Engineer: The target is a superoxide dismutase from Organic Lake phycodnavirus 1, or possibly one domain of it.

Its sequence: MSSAIAVFGEKRIKGVVRFTEKNDGKIRINVKLFGLKKNGEHGFHIHEYGDMSDKCESMCLHFNPYNKKHGCPGKKQRHVGDLGNIITDENGNANYEFEDDVIKLHGKNNIIGRGLIIHRDRDDCGEGDNEQSKITGNAGKRIACAVIGYAKPE

The starting design, a 65-residue minibinder: LSQYALAFDTYTPSQRKVVVKRELEDYRKKGFSESPRAYFERLARQYAAQGKPLAAAFYEYLARQ

The predicted pose of the binder on its target:
């Protein structure tokens, strides 16, 4: 089975996010992140390009091959890259997993070679009262980013 | 279906508090005719009937808060 990895390690925010294809075709997303705000939420998105030539900004917009509006997992309207929020514990850490049935490691929804960004603020999942809610989820600054690459077998 | 429902059983107690607070705040913005308890119990029964036990367990947990 195919797997992918994004490694965060440049600054305060460190860790690894792993994507593993399951037998049913869904993707398991394992999150092991450190250095985030305590008892909080952070917008968590795949952006179109794994281009770090201008830090996180060169990754451009959310990966959105179907030209949909911003949302979160479980919504009809979402970008392919819209993975909702990272939930942190009392130490500012996140160590858990979830699954997604929209992202893939091949084809049109392929996330390999794209950028993974952790945002400063909570993603409102398109439920906010402003136009930005339907574009970015009001998730704010890009506080950490990494390229999604092929992972070695484990 | 809430973005938190399927991963909730893997969260620590502190993470669960964050999620519960968020879900109750979101409910207060929307629902009016039912108590939060009644609303979440109804969702739990709906997902149980659909054969989605993780979702059902999540909403049962919310109903008890």
């Amino acid at each position: 089975m195919s797997s992918a990895i994004a490694v965060f390690g440049e600054k305060r925010i460190k860790g690894v996010v792993r994507f593993t294809e399951k037998n049913d075709g869904k993707i398991r997303i394992n999150v092991k992140l450190f250095g985030l705000k305590k008892n909080g939420e952070h917008g968590f998105h795949i952006h179109e390009y794994g281009d770090m030539s201008d830090k996180c900004e060169s990754m451009c917009l959310h990966f959105n091959p179907y030209n949909k509006k911003h949302g979160c997992p479980g919504k009809k309207q979402r970008h392919v890259g819209d993975l909702g929020n990272i939930i942190t514990d009392e130490n500012g850490n996140a160590n858990y997993e979830f699954e997604d049935d929209v992202i893939k490691l091949h084809g049109k929804n392929n996330i390999i070679g794209r950028g993974l960004i952790i945002h400063r603020d909570r993603d409102d999942c398109g439920e906010g009262d402003n136009e930005q809610s339907k574009i970015t989820g009001n998730a704010g600054k890009r506080i950490a980013c990494a390229v999604i690459g092929y992972a070695k077998p484990e | 279906l809430s973005q938190y429902a399927l991963a909730f059983d893997t969260y620590t107690p502190s993470q669960r508090k964050v999620v519960v607070k968020r879900e109750l705040e979101d409910y207060r913005k929307k629902g009016f005719s039912e108590s939060p308890r009644a609303y979440f119990e109804r969702l739990a029964r709906q997902y149980a009937a659909q054969g989605k036990p993780l979702a059902a367990a999540f909403y049962e947990y919310l109903a008890r808060q």

Where on the target does it sit?

Analyst: On strands bearing the target's E41, N85, I87, D89 and Y96 through E99, and on nearby loops that include C72, P73, E90 and R122. The binder meets them with its N-terminal loop and first helix. Every structure and effect here is computed rather than measured, with outcomes drawn from comparing predicted interfaces. Each variant is judged against the parent, the best design so far.

Engineer: What does L1→T do at the binder's N-terminus?

Analyst: It is predicted to be harmless, with no gain either. Leucine only grazes the target's P73 and G74, and the smaller threonine finds no lasting partner, so there seems little to lose. The parent stays.

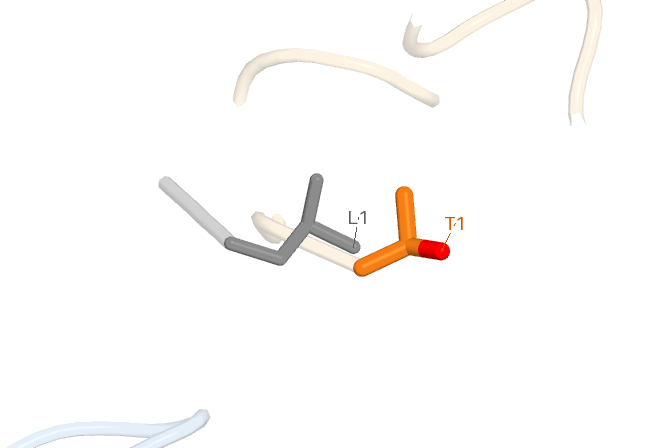
L1→T with the old binder laid onto the new pose and no target residue near enough to draw; in close-ups the old side chain is gray, the new one orange and target residues blue. These views use one predicted model apiece and draw its polar contacts as dashes; the text counts only contacts that most of the models share.

Engineer: And K30→Y, in the first helix?

Analyst: That is expected to reduce affinity, so lysine stays. It forms a salt bridge with the target's E127, whereas the uncharged tyrosine settles against nothing. The binder's Q3 and Y4 gain contacts, apparently without making up the loss.

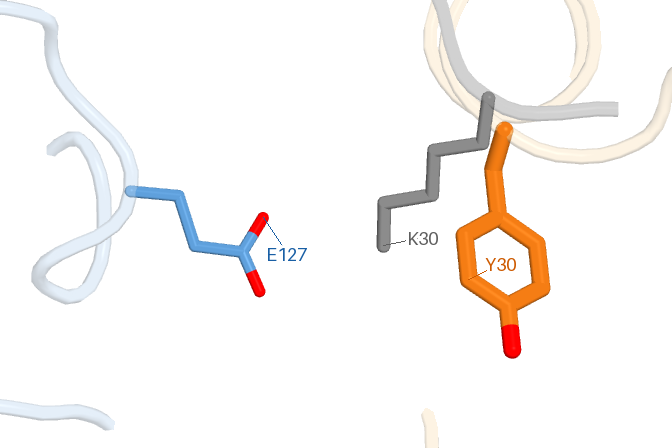
K30→Y, shown with the target's E127.

Engineer: How about R22→E, in the same helix?

Analyst: It is predicted to be very harmful, and the variant has no reliable pose. Arginine makes a salt bridge with the target's E41 while lying against the like-charged R122. Glutamate might suit R122, but it would face E41 with another negative charge, which suggests that E41 is the partner that matters more. Arginine is kept.

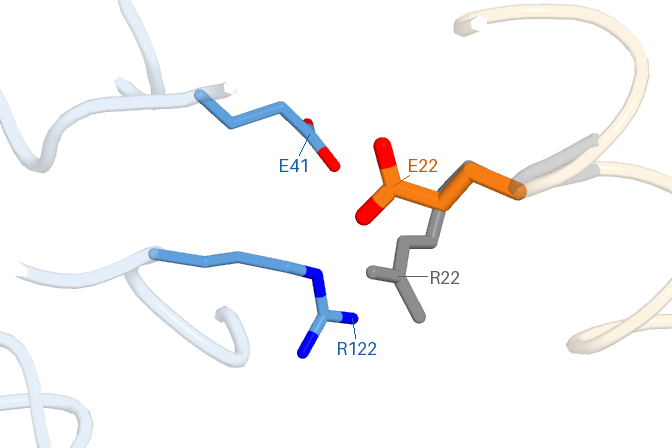
R22→E laid onto the parent's pose, with the target's E41 and R122.

Engineer: What comes of Q3→Y, in the N-terminal loop?

Analyst: The edit is expected to reduce affinity and is dropped. Glutamine hydrogen-bonds to the backbone of the target's N85. Tyrosine keeps that bond, adds one to the N85 side chain and rests against C72, P73 and G84. The binder's K30 loses its salt bridge to E127, but the contacts around the ring itself don't explain the setback.

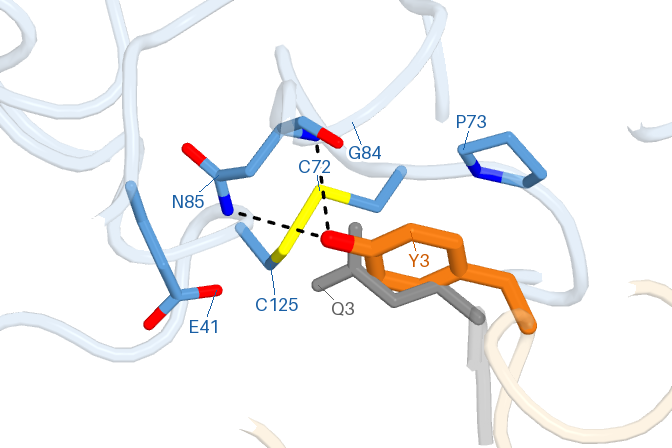
Q3→Y among the target's E41, C72, P73, G84, N85 and C125.

Engineer: What about A7→G, further along that loop?

Analyst: This one is expected to enhance affinity, and it becomes the parent. Alanine leans on the target's F98, while glycine only brushes E97 and F98. Elsewhere, the binder's Q3 gains contact with C72 and a hydrogen bond to the N85 side chain, and Y4 settles against E41. Glycine may let the loop seat more comfortably, though the same gains appear with K30→Y, so they can't be the whole explanation.

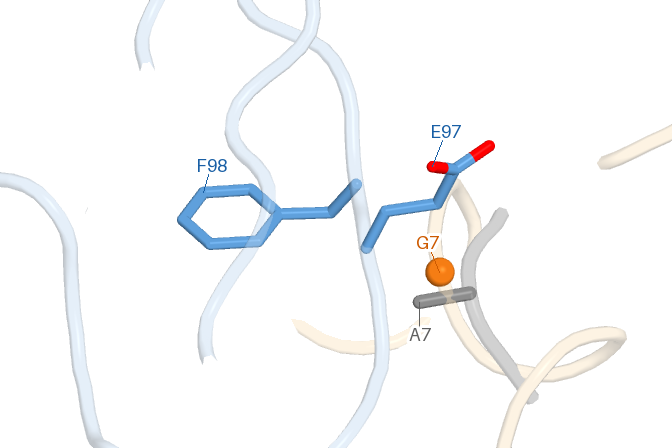
A7→G beside the target's E97 and F98.

Engineer: How does Q15→R fare, in the first helix?

Analyst: A large drop in affinity is expected, with no dependable placement of the binder. Glutamine lies over the target's I87, T88 and D89 and hydrogen-bonds to the I87 backbone. Although D89 is acidic, a long, charged side chain probably fits poorly so close to the hydrophobic I87. The parent is unchanged.

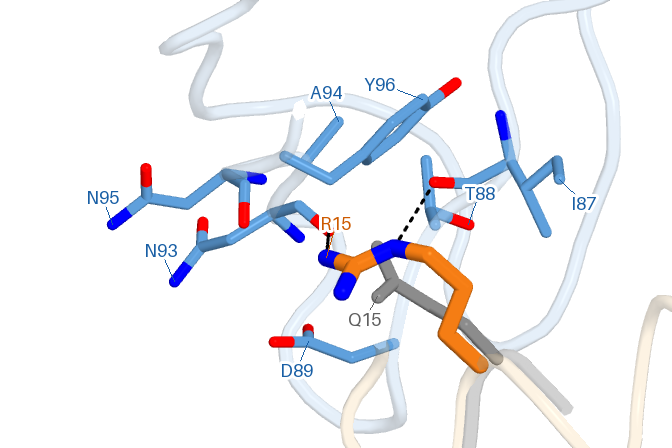
Q15→R with the target's I87, T88, D89 and N93 through Y96.

Engineer: And Y4→W, in the N-terminal loop?

Analyst: It is predicted to be severely harmful, so tyrosine remains. Tyrosine touches the target's I87 and E41 and hydrogen-bonds to E41. Tryptophan lies against N85, I87 and Y96 instead, leaving E41 behind, and the binder's Q3, T10 and Y11 change contacts too. The larger ring, lacking a hydroxyl, seems to force a different fit.

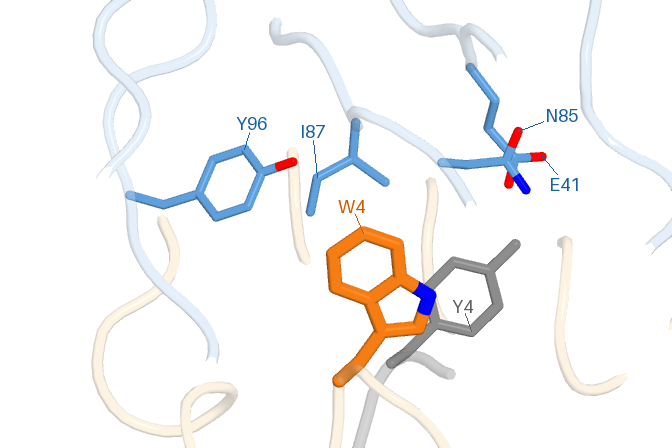
Y4→W with the target's E41, N85, I87 and Y96.

Engineer: What happens with T10→L, late in that loop?

Analyst: Affinity is expected to fall, and the edit is set aside. Threonine rests on the target's Y96 and hydrogen-bonds to the E97 backbone. Leucine touches both residues but its side chain cannot make that bond, and the binder's Q3 also slips off C72. A small polar group appears better suited to this stretch of strand.

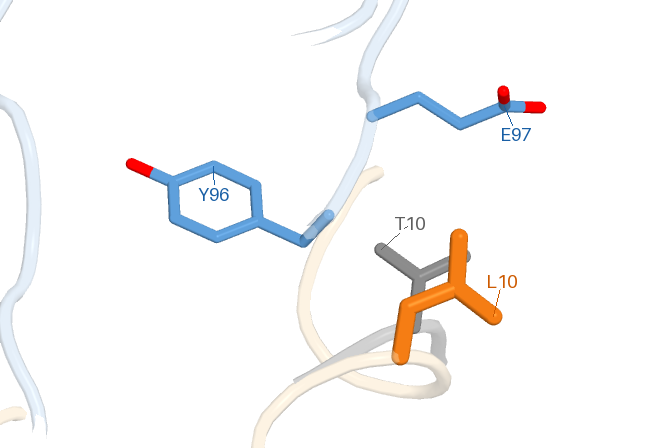
T10→L next to the target's Y96 and E97.

Engineer: What about Q15→L, in the first helix?

Analyst: It is predicted to be helpful, giving a new parent that also carries A7→G. Leucine gives up glutamine's hydrogen bond to the target's I87 backbone, but still covers I87, T88 and D89 and now reaches Y96. The binder's Y4, T10 and V18 shed some packing. Burying a nonpolar side chain between I87 and Y96 plausibly outweighs those losses.

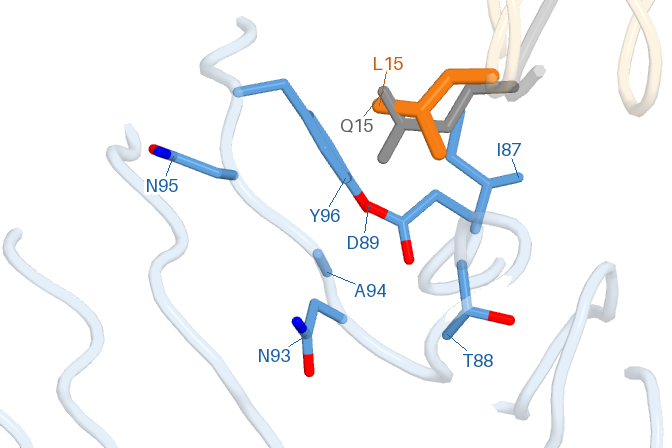
Q15→L with the target's I87, T88, D89 and N93 through Y96.

Engineer: How does L6→N do, in the N-terminal loop?

Analyst: Harmless is the prediction, with no advantage, so leucine stays. Its contact with the target's E99 gives way to a hydrogen bond between the two backbones. That bond needs no particular side chain, and the exchange appears to be even.

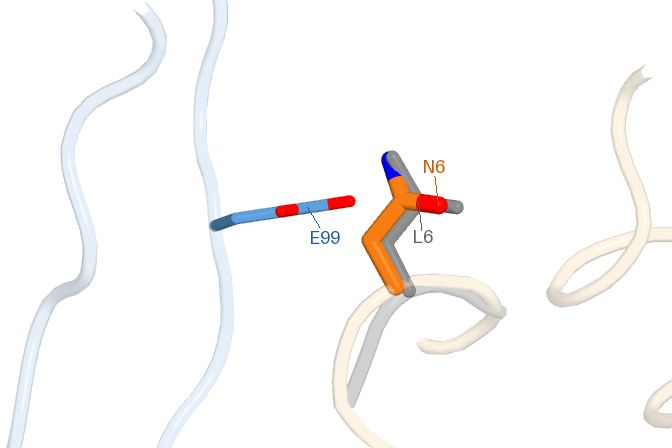
L6→N beside the target's E99.

Engineer: And L15→A, in the first helix?

Analyst: That is expected to reduce affinity, and leucine is retained. It spans the target's I87, T88, D89 and Y96, while alanine only skims I87 and T88. The binder's Y11 also loses I87, although V18 regains it. Being nonpolar seems insufficient here without the length to fill the space.

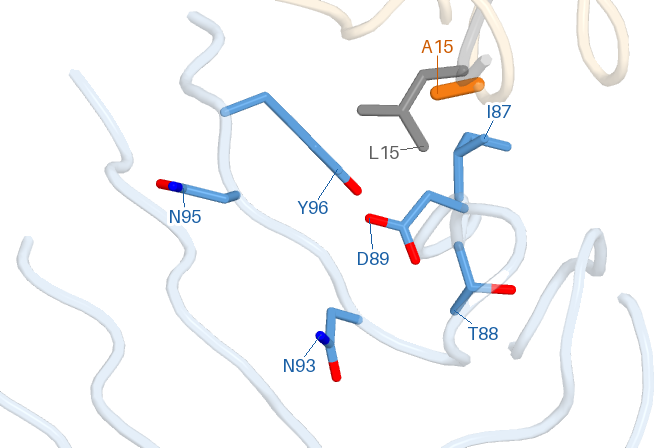
L15→A with the target's I87, T88, D89, N93, N95 and Y96.

Engineer: What does T12→S do, just before the first helix?

Analyst: It is predicted to be harmless and isn't adopted. Neither residue holds a contact with the target, so removing a methyl group changes little.

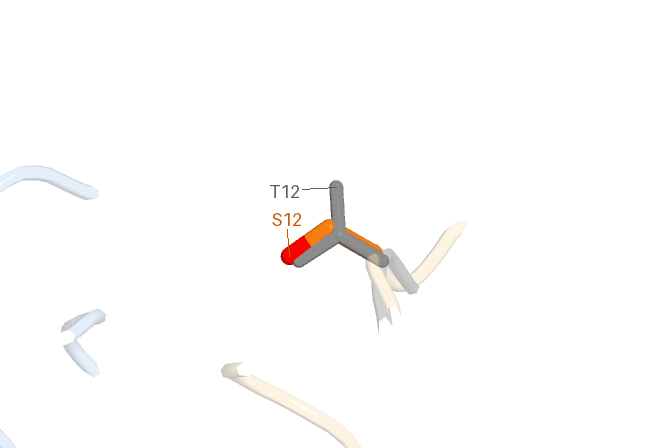
T12→S, with no target residue close enough to draw.

Engineer: How about A38→E, in the second helix?

Analyst: No real change in affinity is expected, and alanine stays. Both side chains are clear of the target, leaving the new charge without a partner there.

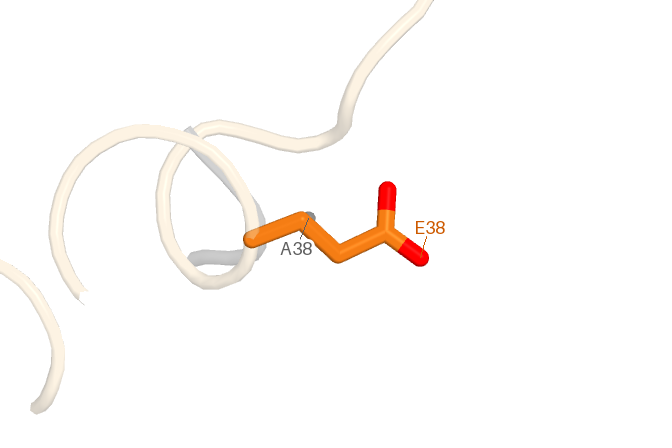
A38→E, with no target residue within drawing range.

Engineer: And S33→P, in the loop between those helices?

Analyst: The prediction is that it is harmless, and the parent stands. Proline restricts the backbone, but neither it nor serine engages the target.

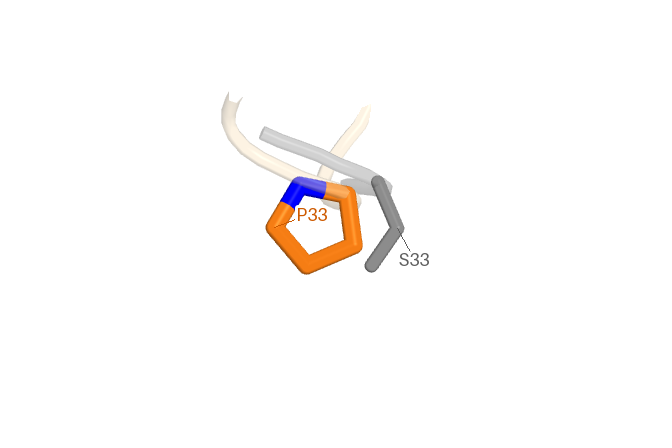
S33→P, with no target residue nearby to show.

Engineer: What comes of G7→D, in the N-terminal loop?

Analyst: Affinity is expected to stay about level, so glycine remains. Where glycine scarcely meets the target's E97 and F98, aspartate forms a salt bridge with the target's R28 but also presses against the like-charged E97. Those effects may cancel. The binder's Q3 shifts its contacts, and Y4 trades its hydrogen bond to E41 for one to the N85 backbone.

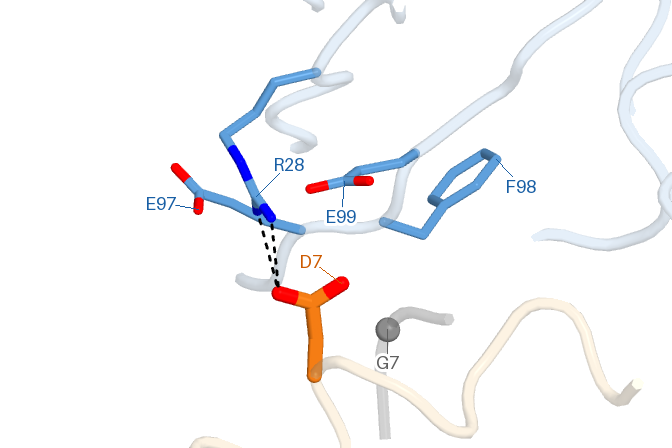
G7→D with the target's R28, E97, F98 and E99.

Engineer: What about L1→F, at the N-terminus?

Analyst: It is predicted to be harmless but no improvement, and isn't carried forward. Like leucine in this parent, phenylalanine rests on the target's G74, and it adds a hydrogen bond between their backbones. The binder's Q3 and L6 gain packing, while Q3 and S14 lose hydrogen bonding. With the threonine result, this suggests a tolerant position.

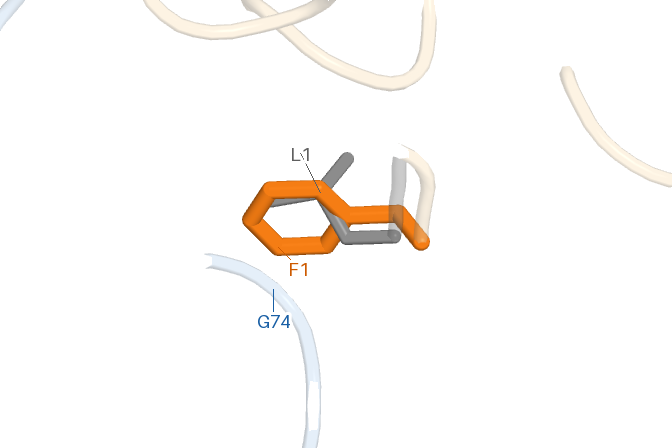
L1→F beside the target's G74.

Engineer: How does Q3→Y fare on the present parent?

Analyst: Here too it is expected to reduce affinity, so glutamine stays. Glutamine now touches the target's C72 and hydrogen-bonds to both the backbone and side chain of N85. Tyrosine keeps all that and adds P73 and G84. No salt bridge is lost this time, so the contacts leave the penalty unexplained.

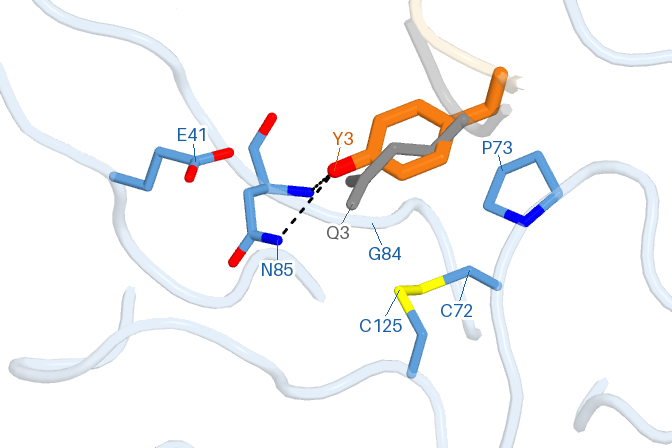
Q3→Y with the target's E41, C72, P73, G84, N85 and C125.

Engineer: And Y4→I, next to it?

Analyst: It is predicted to be highly harmful, leaving the binder's position uncertain, and is dropped. In the parent, tyrosine lies on the target's I87 and hydrogen-bonds to E41. Isoleucine is hydrophobic, but it lacks both the ring's reach and the hydroxyl.

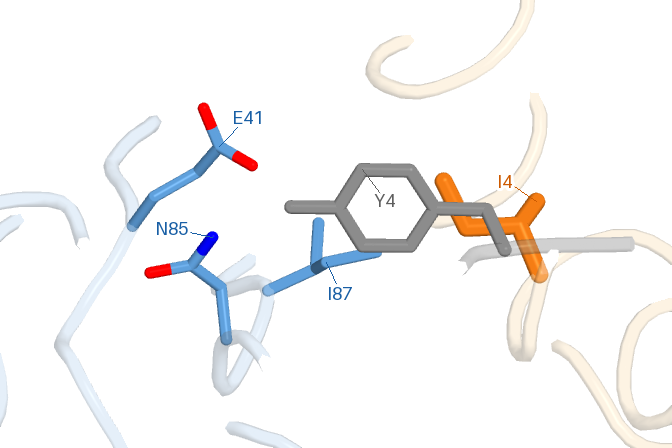
Y4→I with the target's E41, N85 and I87.

Engineer: What does Y4→E do at the same position?

Analyst: It is expected to reduce affinity sharply, again without a trustworthy pose, so tyrosine stays. Glutamate would remove the ring from the target's I87 and bring a negative charge toward E41. All the replacements suggest that tyrosine's shape and hydroxyl matter together. Its bond to E41 is unlikely to be the sole reason, since G7→D loses that bond at no evident cost.

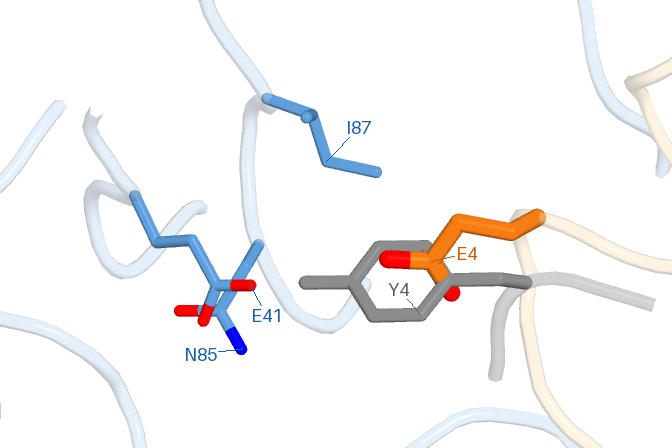
Y4→E with the target's E41, N85 and I87.

Engineer: Which design comes out best overall?

Analyst: The one with A7→G + Q15→L. It is expected to greatly enhance affinity over the start, and its interface is predicted with confidence.

Its sequence: LSQYALGFDTYTPSLRKVVVKRELEDYRKKGFSESPRAYFERLARQYAAQGKPLAAAFYEYLARQ

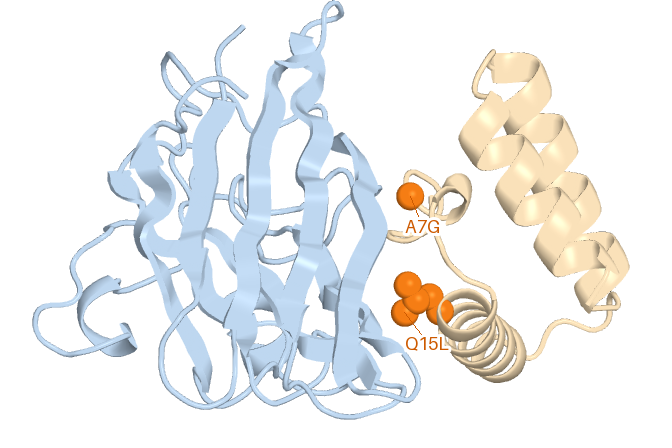
The whole final complex, with the target pale blue, the binder pale orange and the side chains that differ from the start as orange spheres.

Engineer: So what does this target want from a binder?

Analyst: The predictions favor nonpolar cover over the target's I87 and Y96, with polar partners around it. The binder's Y4, Y11, L15 and V19 gather on I87, and Y11 and L15 also reach Y96. Position 15 does best with a medium-sized hydrophobic side chain, position 4 with tyrosine, and position 22 with a positive charge facing the target's E41.

Around that center, they favor the binder's Q3 against the target's N85, a small hydrogen-bonding residue at position 10 for the E97 backbone, and glycine or aspartate over alanine at 7. The binder's S14 bonds to the target's E90, but is untested. Its K30 is preferred to tyrosine in the starting design, though the E127 salt bridge is absent from the final one. Positions 1, 6, 12, 33 and 38 tolerate the edits tried.

The predictions weigh most heavily against replacing Y4, putting an acid at 22 or putting arginine at 15. They also disfavor alanine at 15, leucine at 10 and tyrosine at 3, where extra contact brings no expected gain in affinity.